Scientist: The target is an ASCH domain-containing protein from Alphaproteobacteria. Its site combines an exposed strand with neighbouring helices and loops.

The target sequence is MAIDIQKFLEIFLDERGLHRTHEKVLYVQFILSSDEADYSFKNVFSGKRSAMFRIKQWFTSQDMSIPEIGYIIVLTDYFGQAHAVVEITDIKTVTYKNFTQEMALAAGVEGGDLDVWRATRQAAIMADCEAMKIVFHEDIEIMAMWFDLLYPQ

The starting minibinder is TFFSPKQNKVLDKLYKKIRKKLRKRGIKEMRDASFETIDEAAQEILAEEGKEQRKKFEKVYKMLKQG

Co-folded model of the target and the binder:
């Protein structure tokens, strides 16, 4: 039986003294299609994936506050079911061309292989650029957001 | 993709309506439906809504599909 995410968040935020603010909570849907769905959560649970990434400009384009350290992120599947709650513990900005092996490791890429990371992520970044009506370029800024797993524990 | 709490509330409303459409088709859970069937249900809901709610649903659904 699925747990009510609002009830979970209320209990958790109350324990942290943050109840009812919700302004520093985001929801991240990890599952875009069926084929890669479940390995992303498995990587979060195992610690292989400890960061997430998005073009920095994307947040302002979506009428969202830019994430900060201490934000609570609820990780959901395509159907809106919550699977994990994480807390942002560090934020770094890097250009696409200067993306590091450390960041690729945090993304869950085996061995931090930058060629694999670029091969799998460039299309998604270019799609974001197209949606925002900006031209992709290698100096575009990516926000890297490291997190700790809060739930399940 | 990232959703604000406000956007997530809109998405939850859309999910409730999708689940209702699926139940009428004999499908108990969203995970039991194909993505095509879910999309068909979503498009029916968009066609039924007034301008203001349709605009909100269209935005979150587009974000959901894009990732």
């Amino acid at each position: 039986m699925a747990i009510d995410i609002q009830k979970f968040l209320e209990i958790f935020l109350d324990e942290r003294g943050l109840h009812r603010t919700h302004e520093k909570v985001l929801y991240v849907q990890f599952i875009l299609s069926s084929d890669e769905a479940d390995y992303s959560f498995k990587n979060v649970f195992s610690g292989k994936r400890s960061a997430m990434f998005r073009i920095k400009q994307w947040f302002t384009s979506q009428d969202m506050s830019i994430p900060e350290i201490g934000y609570i992120i609820v990780l959901t599947d395509y159907f809106g079911q919550a699977h994990a709650v994480v807390e942002i513990t560090d934020i770094k900005t890097v250009t696409y061309k200067n993306f590091t092996q450390e960041m690729a490791l945090a993304a869950g890429v085996e061995g931090g292989d930058l060629d694999v990371w670029r091969a799998t992520r460039q299309a998604a970044i270019m799609a974001d650029c197209e949606a925002m009506k900006i031209v992709f370029h290698e100096d575009i800024e990516i926000m890297a957001m490291w997190f700790d797993l809060l739930y399940p524990q | 993709t990232f959703f604000s709490p406000k956007q997530n509330k809109v998405l939850d409303k859309l999910y409730k309506k999708i689940r209702k459409k699926l139940r009428k088709r004999g499908i108990k859970e969203m995970r039991d439906a194909s993505f095509e069937t879910i999309d068909e249900a979503a498009q029916e809901i968009l066609a039924e809504e007034g301008k203001e709610q349709r605009k909100k649903f269209e935005k979150v659904y587009k974000m959901l599909k894009q990732g």

Colleague: All structures and binding effects here are computed, not measured in experiments.

Scientist: What does Met63Lys/Gly67Gln do to the binder?

Colleague: Met63, in helix 3, rests against target Trp58, while terminal Gly67 grazes target Gln29, Leu32 and Arg54. The pair is predicted to destabilize the complex greatly. No reliable pose emerges, and neither mutation can be blamed alone.

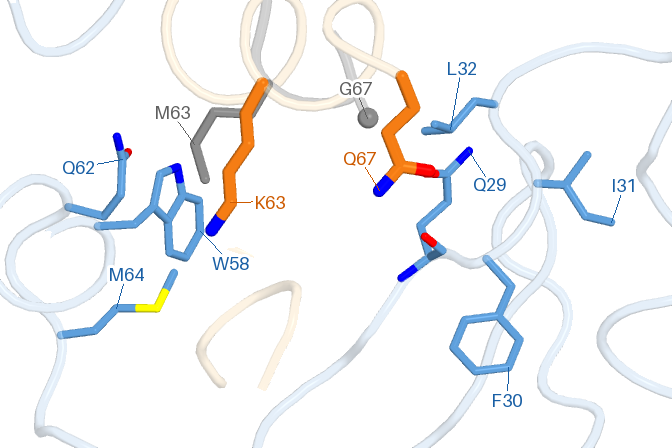
Met63Lys/Gly67Gln is overlaid on the earlier pose near target Gln29 and Trp58, with old side chains gray, new ones orange and target residues blue. The close-ups each come from a single predicted structure, whose polar contacts are dashed; a bond that most other predictions lack is treated as absent in the text.

Scientist: And Ile38Thr/Met63Asp?

Colleague: Ile38, in binder helix 2, touches target Phe79, and Met63 meets target Trp58. Severe destabilization is predicted, with the binder's placement uncertain. Polar replacements may suit these aromatic partners poorly, though their effects are inseparable.

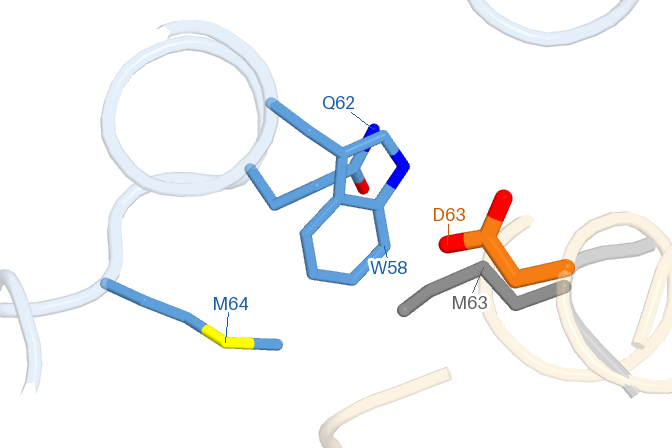
Met63Asp is overlaid on the earlier pose near target Trp58, Gln62 and Met64.

Scientist: What about Leu64Met?

Colleague: Leu64, in binder helix 3, leans on target Tyr78. Predicted stability is essentially unchanged, so leucine stays. Methionine keeps that contact, probably because it is similarly hydrophobic.

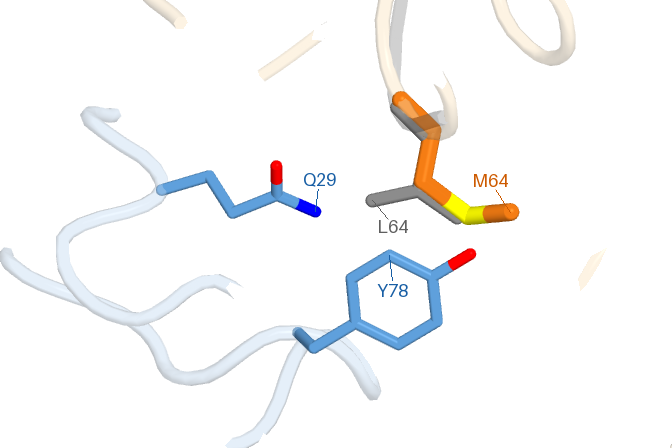
Leu64Met appears beside target Gln29 and Tyr78.

Scientist: And combined, as Phe2Leu/Leu64Met?

Colleague: Besides Leu64, this alters the binder's strand, where Phe2 nestles among target Val28, Met52, Arg54, Trp58, Phe59, Met64 and Met145. The candidate is predicted to destabilize the complex and lacks a dependable pose. Since Leu64Met alone is neutral, Leu2 probably underfills this pocket.

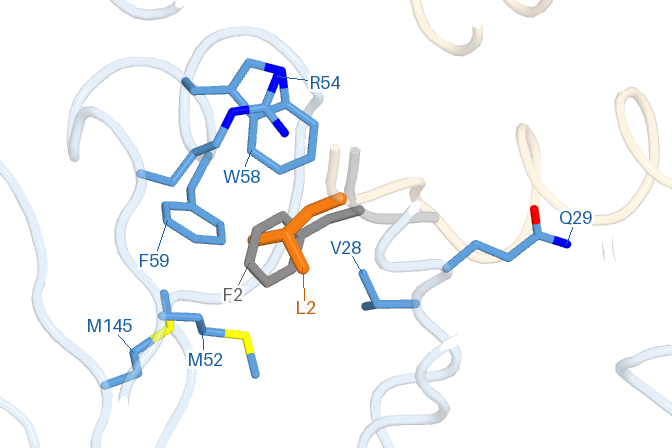
Phe2Leu is shown among target Val28, Trp58 and Phe59.

Scientist: How does Ser4Ile fare?

Colleague: Ser4, in the loop after the binder's strand, brushes target Leu26, Tyr27 and Met64. The mutation is predicted to destabilize the complex sharply. No trustworthy pose results, and those light contacts don't explain the loss.

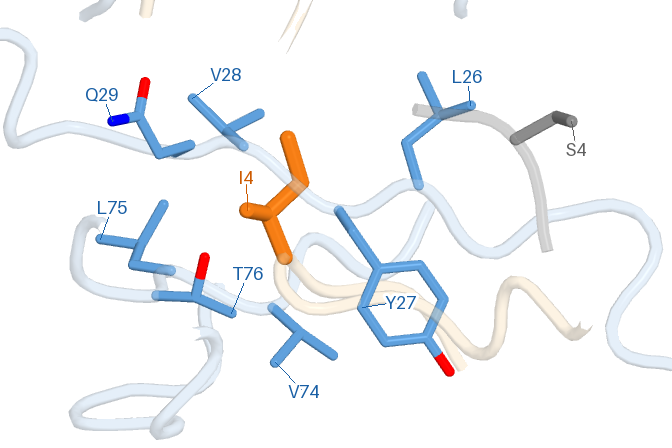
Ser4Ile is overlaid on the earlier pose near target Leu26 and Tyr27.

Scientist: What happens with Thr1Ile?

Colleague: Binder Thr1 pairs its strand backbone with target Gln29 and hydrogen-bonds to target Arg54. A large destabilization is predicted, leaving the pose unresolved. Isoleucine keeps threonine's branching but lacks its hydroxyl, so lost polar bonding may matter.

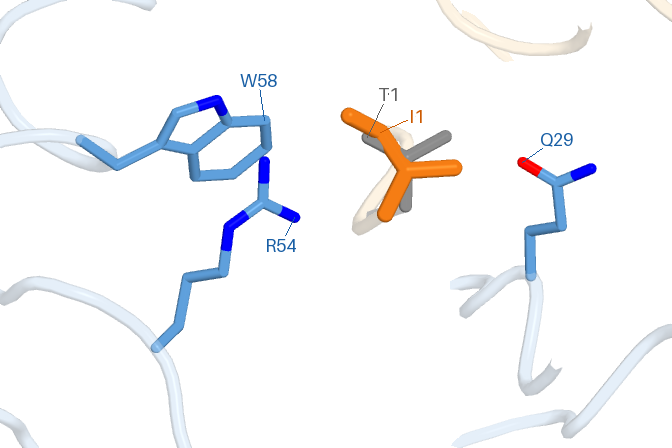
Thr1Ile appears with target Gln29, Arg54 and Trp58.

Scientist: And Gln7His/Asn8Leu?

Colleague: In binder helix 1, Gln7 skims target Gln62 and Met64, and Asn8 lies against target Tyr27. Predicted stability is about the same, so neither mutation is kept. The pose shifts, however: His7 grazes Gln62, Leu8 reaches target Ile5, Gln6 and Val28, and binder Ser4 meets Met64. These gains may offset Thr1 losing its backbone pairing and Phe2 losing target Val28 and Met64.

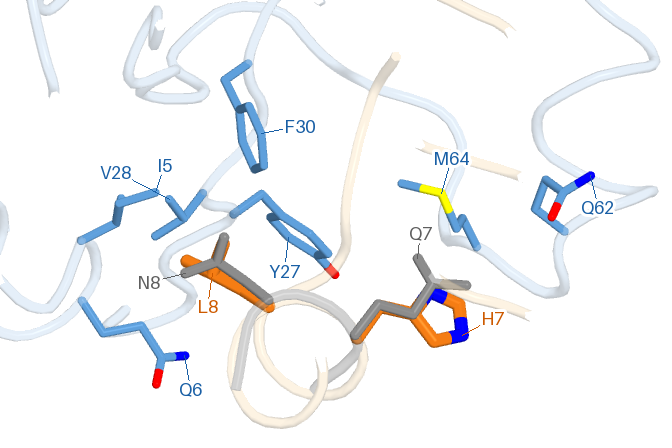
Gln7His/Asn8Leu is shown with target Ile5, Gln6, Tyr27 and Gln62.

Scientist: What does Met30Tyr do?

Colleague: Met30, in a binder loop, contacts target Phe79. Tyrosine is predicted to destabilize the complex greatly, with no convincing placement. Perhaps a rigid ring cannot fit where flexible methionine does.

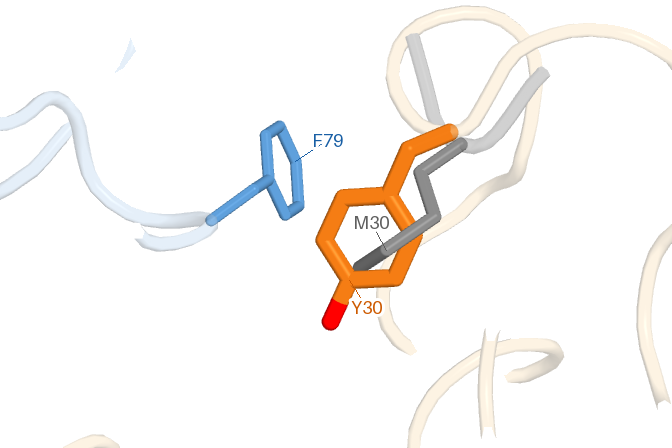
Met30Tyr appears beside target Phe79.

Scientist: How about Tyr15Phe/Ile38Thr?

Colleague: Tyr15, in binder helix 1, hydrogen-bonds to the target's Tyr78 backbone and touches its Phe79 and Gly80; Ile38 also meets Phe79. This pair is predicted to destabilize the complex. Phe15 retains only Phe79, and Thr38 has no lasting contact, so either loss could contribute.

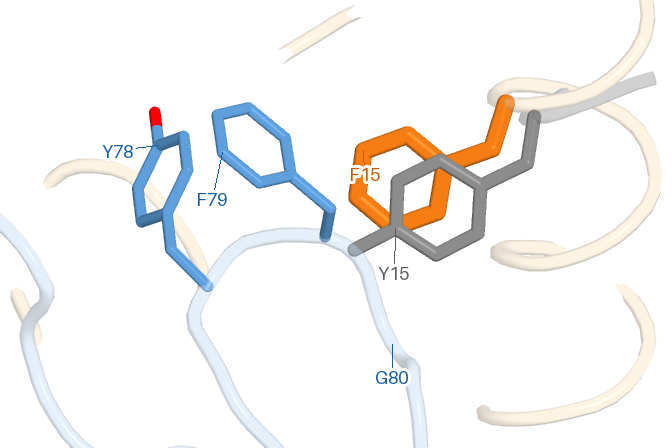
Tyr15Phe is shown with target Tyr78, Phe79 and Gly80.

Scientist: And Phe2Tyr?

Colleague: Binder Phe2 occupies the largely hydrophobic pocket around target Trp58 and Phe59. Adding a hydroxyl is predicted to destabilize the complex severely. The pose is uncertain, but burying a polar group without a partner is a plausible cost.

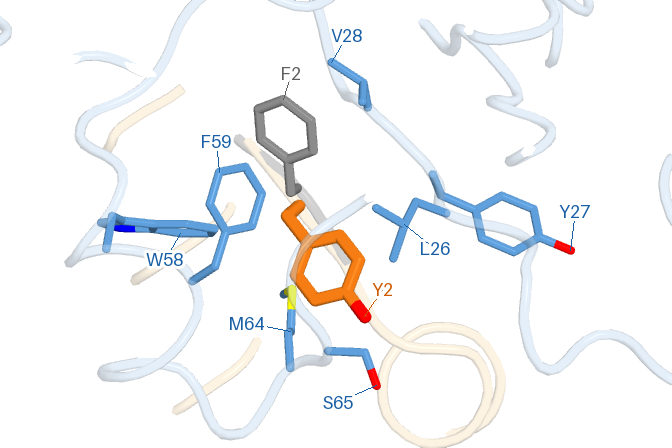
Phe2Tyr is overlaid on the earlier pose among target Val28, Trp58 and Phe59.

Scientist: What about Tyr15Gly/Leu46Tyr?

Colleague: Binder Tyr15 engages the target's Tyr78 to Gly80 loop, whereas Leu46, in helix 2, has no persistent target contact. Strong destabilization is predicted. Without a credible pose, the contacts cannot say which mutation matters.

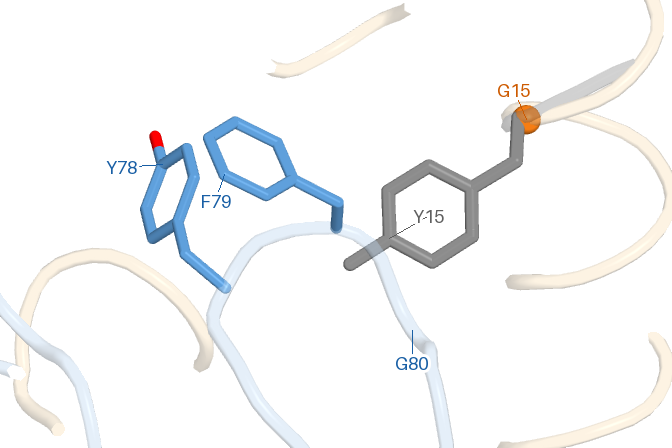
Tyr15Gly is overlaid on the earlier pose near target Tyr78, Phe79 and Gly80.

Scientist: And Phe2Ser/Met30Arg?

Colleague: Binder Phe2 fills the pocket, and Met30 touches target Phe79. Together the mutations are predicted to destabilize the complex greatly, so the starting sequence remains the working design. No clear pose forms, plausibly because both hydrophobic side chains become polar.

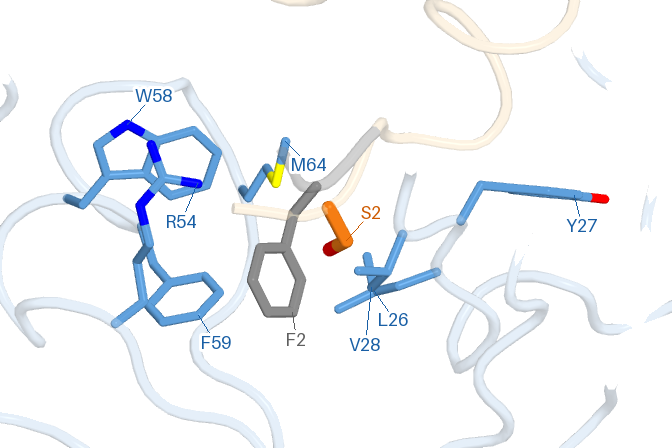
Phe2Ser is overlaid on the earlier pose near target Val28, Trp58 and Phe59.

Scientist: What about Tyr15Gly/Met63Lys?

Colleague: Binder Tyr15 contacts the target's Phe79 loop, and Met63 its Trp58. This candidate is predicted to stabilize the complex and becomes the working design. Gly15 only grazes Phe79, while Lys63 still lies against Trp58. Binder Asn8 gains a hydrogen bond to the target's Gly80 backbone, and binder Leu11 reaches Phe79, although binder Phe2 loses target Met145 and binder Arg31 loses Phe79.

Removing the ring may let helix 1 settle differently, but neither mutation earns sole credit. Each appears earlier in an unfavorable pair, so context seems to matter.

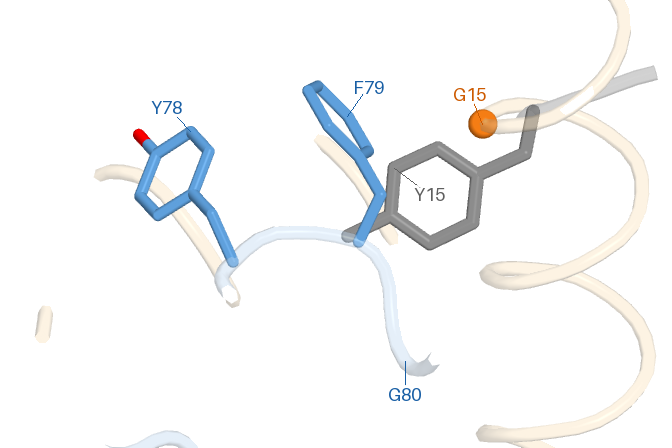
Tyr15Gly appears with target Tyr78, Phe79 and Gly80.

Scientist: From there, what does Phe3Leu do?

Colleague: Phe3, in the binder's strand, pairs its backbone with target Tyr27 and rests on target Gln29. Leucine is predicted to destabilize the complex sharply, giving no reliable pose. The ring may help hold the strand in position for pairing.

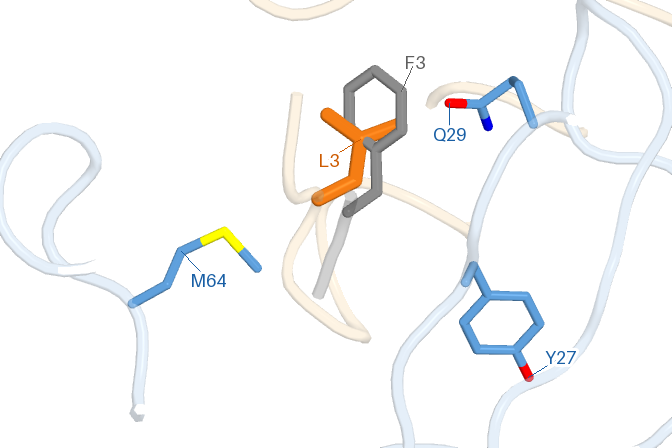
Phe3Leu is overlaid on the earlier pose near target Tyr27 and Gln29.

Scientist: And Ser4Tyr/Asn8Tyr?

Colleague: Binder Ser4 lightly touches target Leu26, Tyr27 and Met64; Asn8 contacts target Tyr27 and Gly80, hydrogen-bonding to the latter's backbone. The pair is predicted to stabilize the complex and joins the working design. Tyr4 settles against Leu26 and Met64, while Tyr8 keeps the hydrogen bond and meets target Tyr27 and Thr76.

The binder's Leu64 backbone gains a hydrogen bond to target Gln29, but its Leu11 and Ile18 leave Phe79, and its Arg19 loses a salt bridge to target Asp77. Broader aromatic packing probably outweighs these losses, though neither tyrosine is assessed alone.

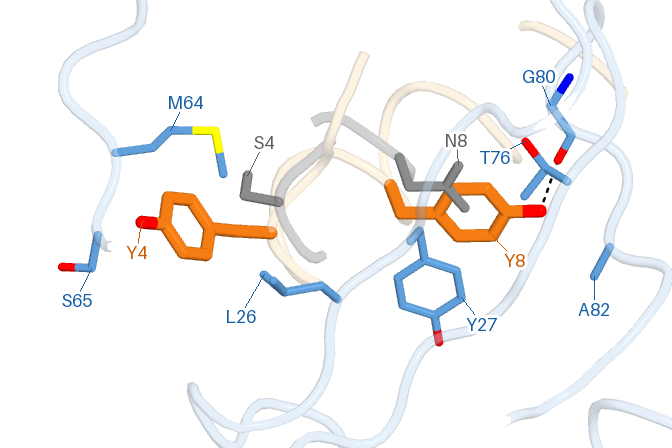
Ser4Tyr/Asn8Tyr is shown with target Leu26, Tyr27, Met64 and Gly80.

Scientist: How does Gly15Arg fare?

Colleague: Binder Gly15 now has no consistent target contact. Arginine is predicted to stabilize the complex and is kept. It lies along target Gly80 and Gln81, so its reach probably helps; it may also support the helix better than glycine.

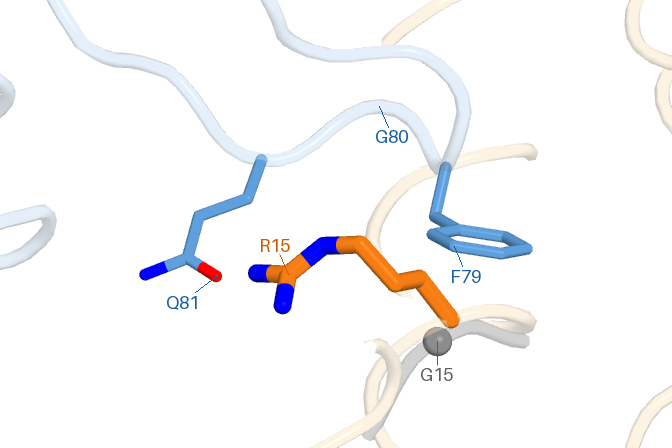
Gly15Arg appears beside target Phe79, Gly80 and Gln81.

Scientist: Which design is best overall?

Colleague: The one carrying Ser4Tyr/Asn8Tyr/Tyr15Arg/Met63Lys relative to the start. Its complex is predicted to be far more stable, with a confidently modelled interface.

Its sequence is TFFYPKQYKVLDKLRKKIRKKLRKRGIKEMRDASFETIDEAAQEILAEEGKEQRKKFEKVYKKLKQG

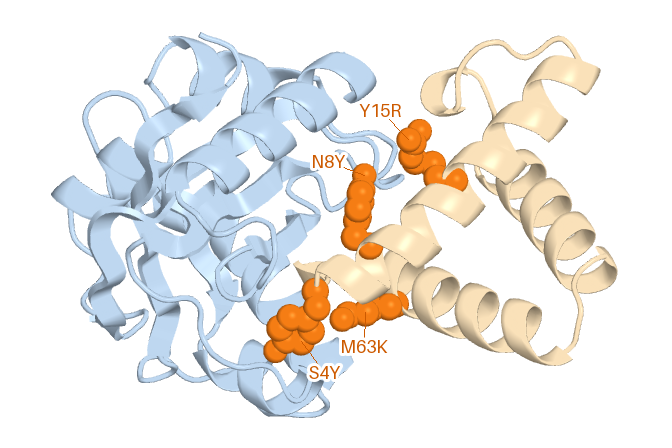
The whole final complex shows the target in pale blue and the binder in pale orange, with changed side chains as orange spheres.

Scientist: So what does this target want from a binder?

Colleague: The predictions favor a short strand, with Thr1 and Phe3 pairing with the backbone of target Gln29 and Tyr27, and Phe2 filling the pocket of target Val28, Trp58, Phe59 and Met64. They favor tyrosines together at binder positions 4 and 8, offering broad rings and hydrogen bonds to the backbone of target Ser65 and Gly80. Between them, binder Pro5 rests on target His22, Val25 and Tyr27. Hydrophobic binder residues Met30, Ile38 and Leu64 gather around target Phe79, and long Arg15 reaches the same loop.

They argue against shrinking Phe2 or Phe3, making position 2 polar, or placing isoleucine at 1 or 4 or tyrosine at 30. Threonine at 38 and aspartate at 63 are also suspect, though only on the evidence of paired mutations.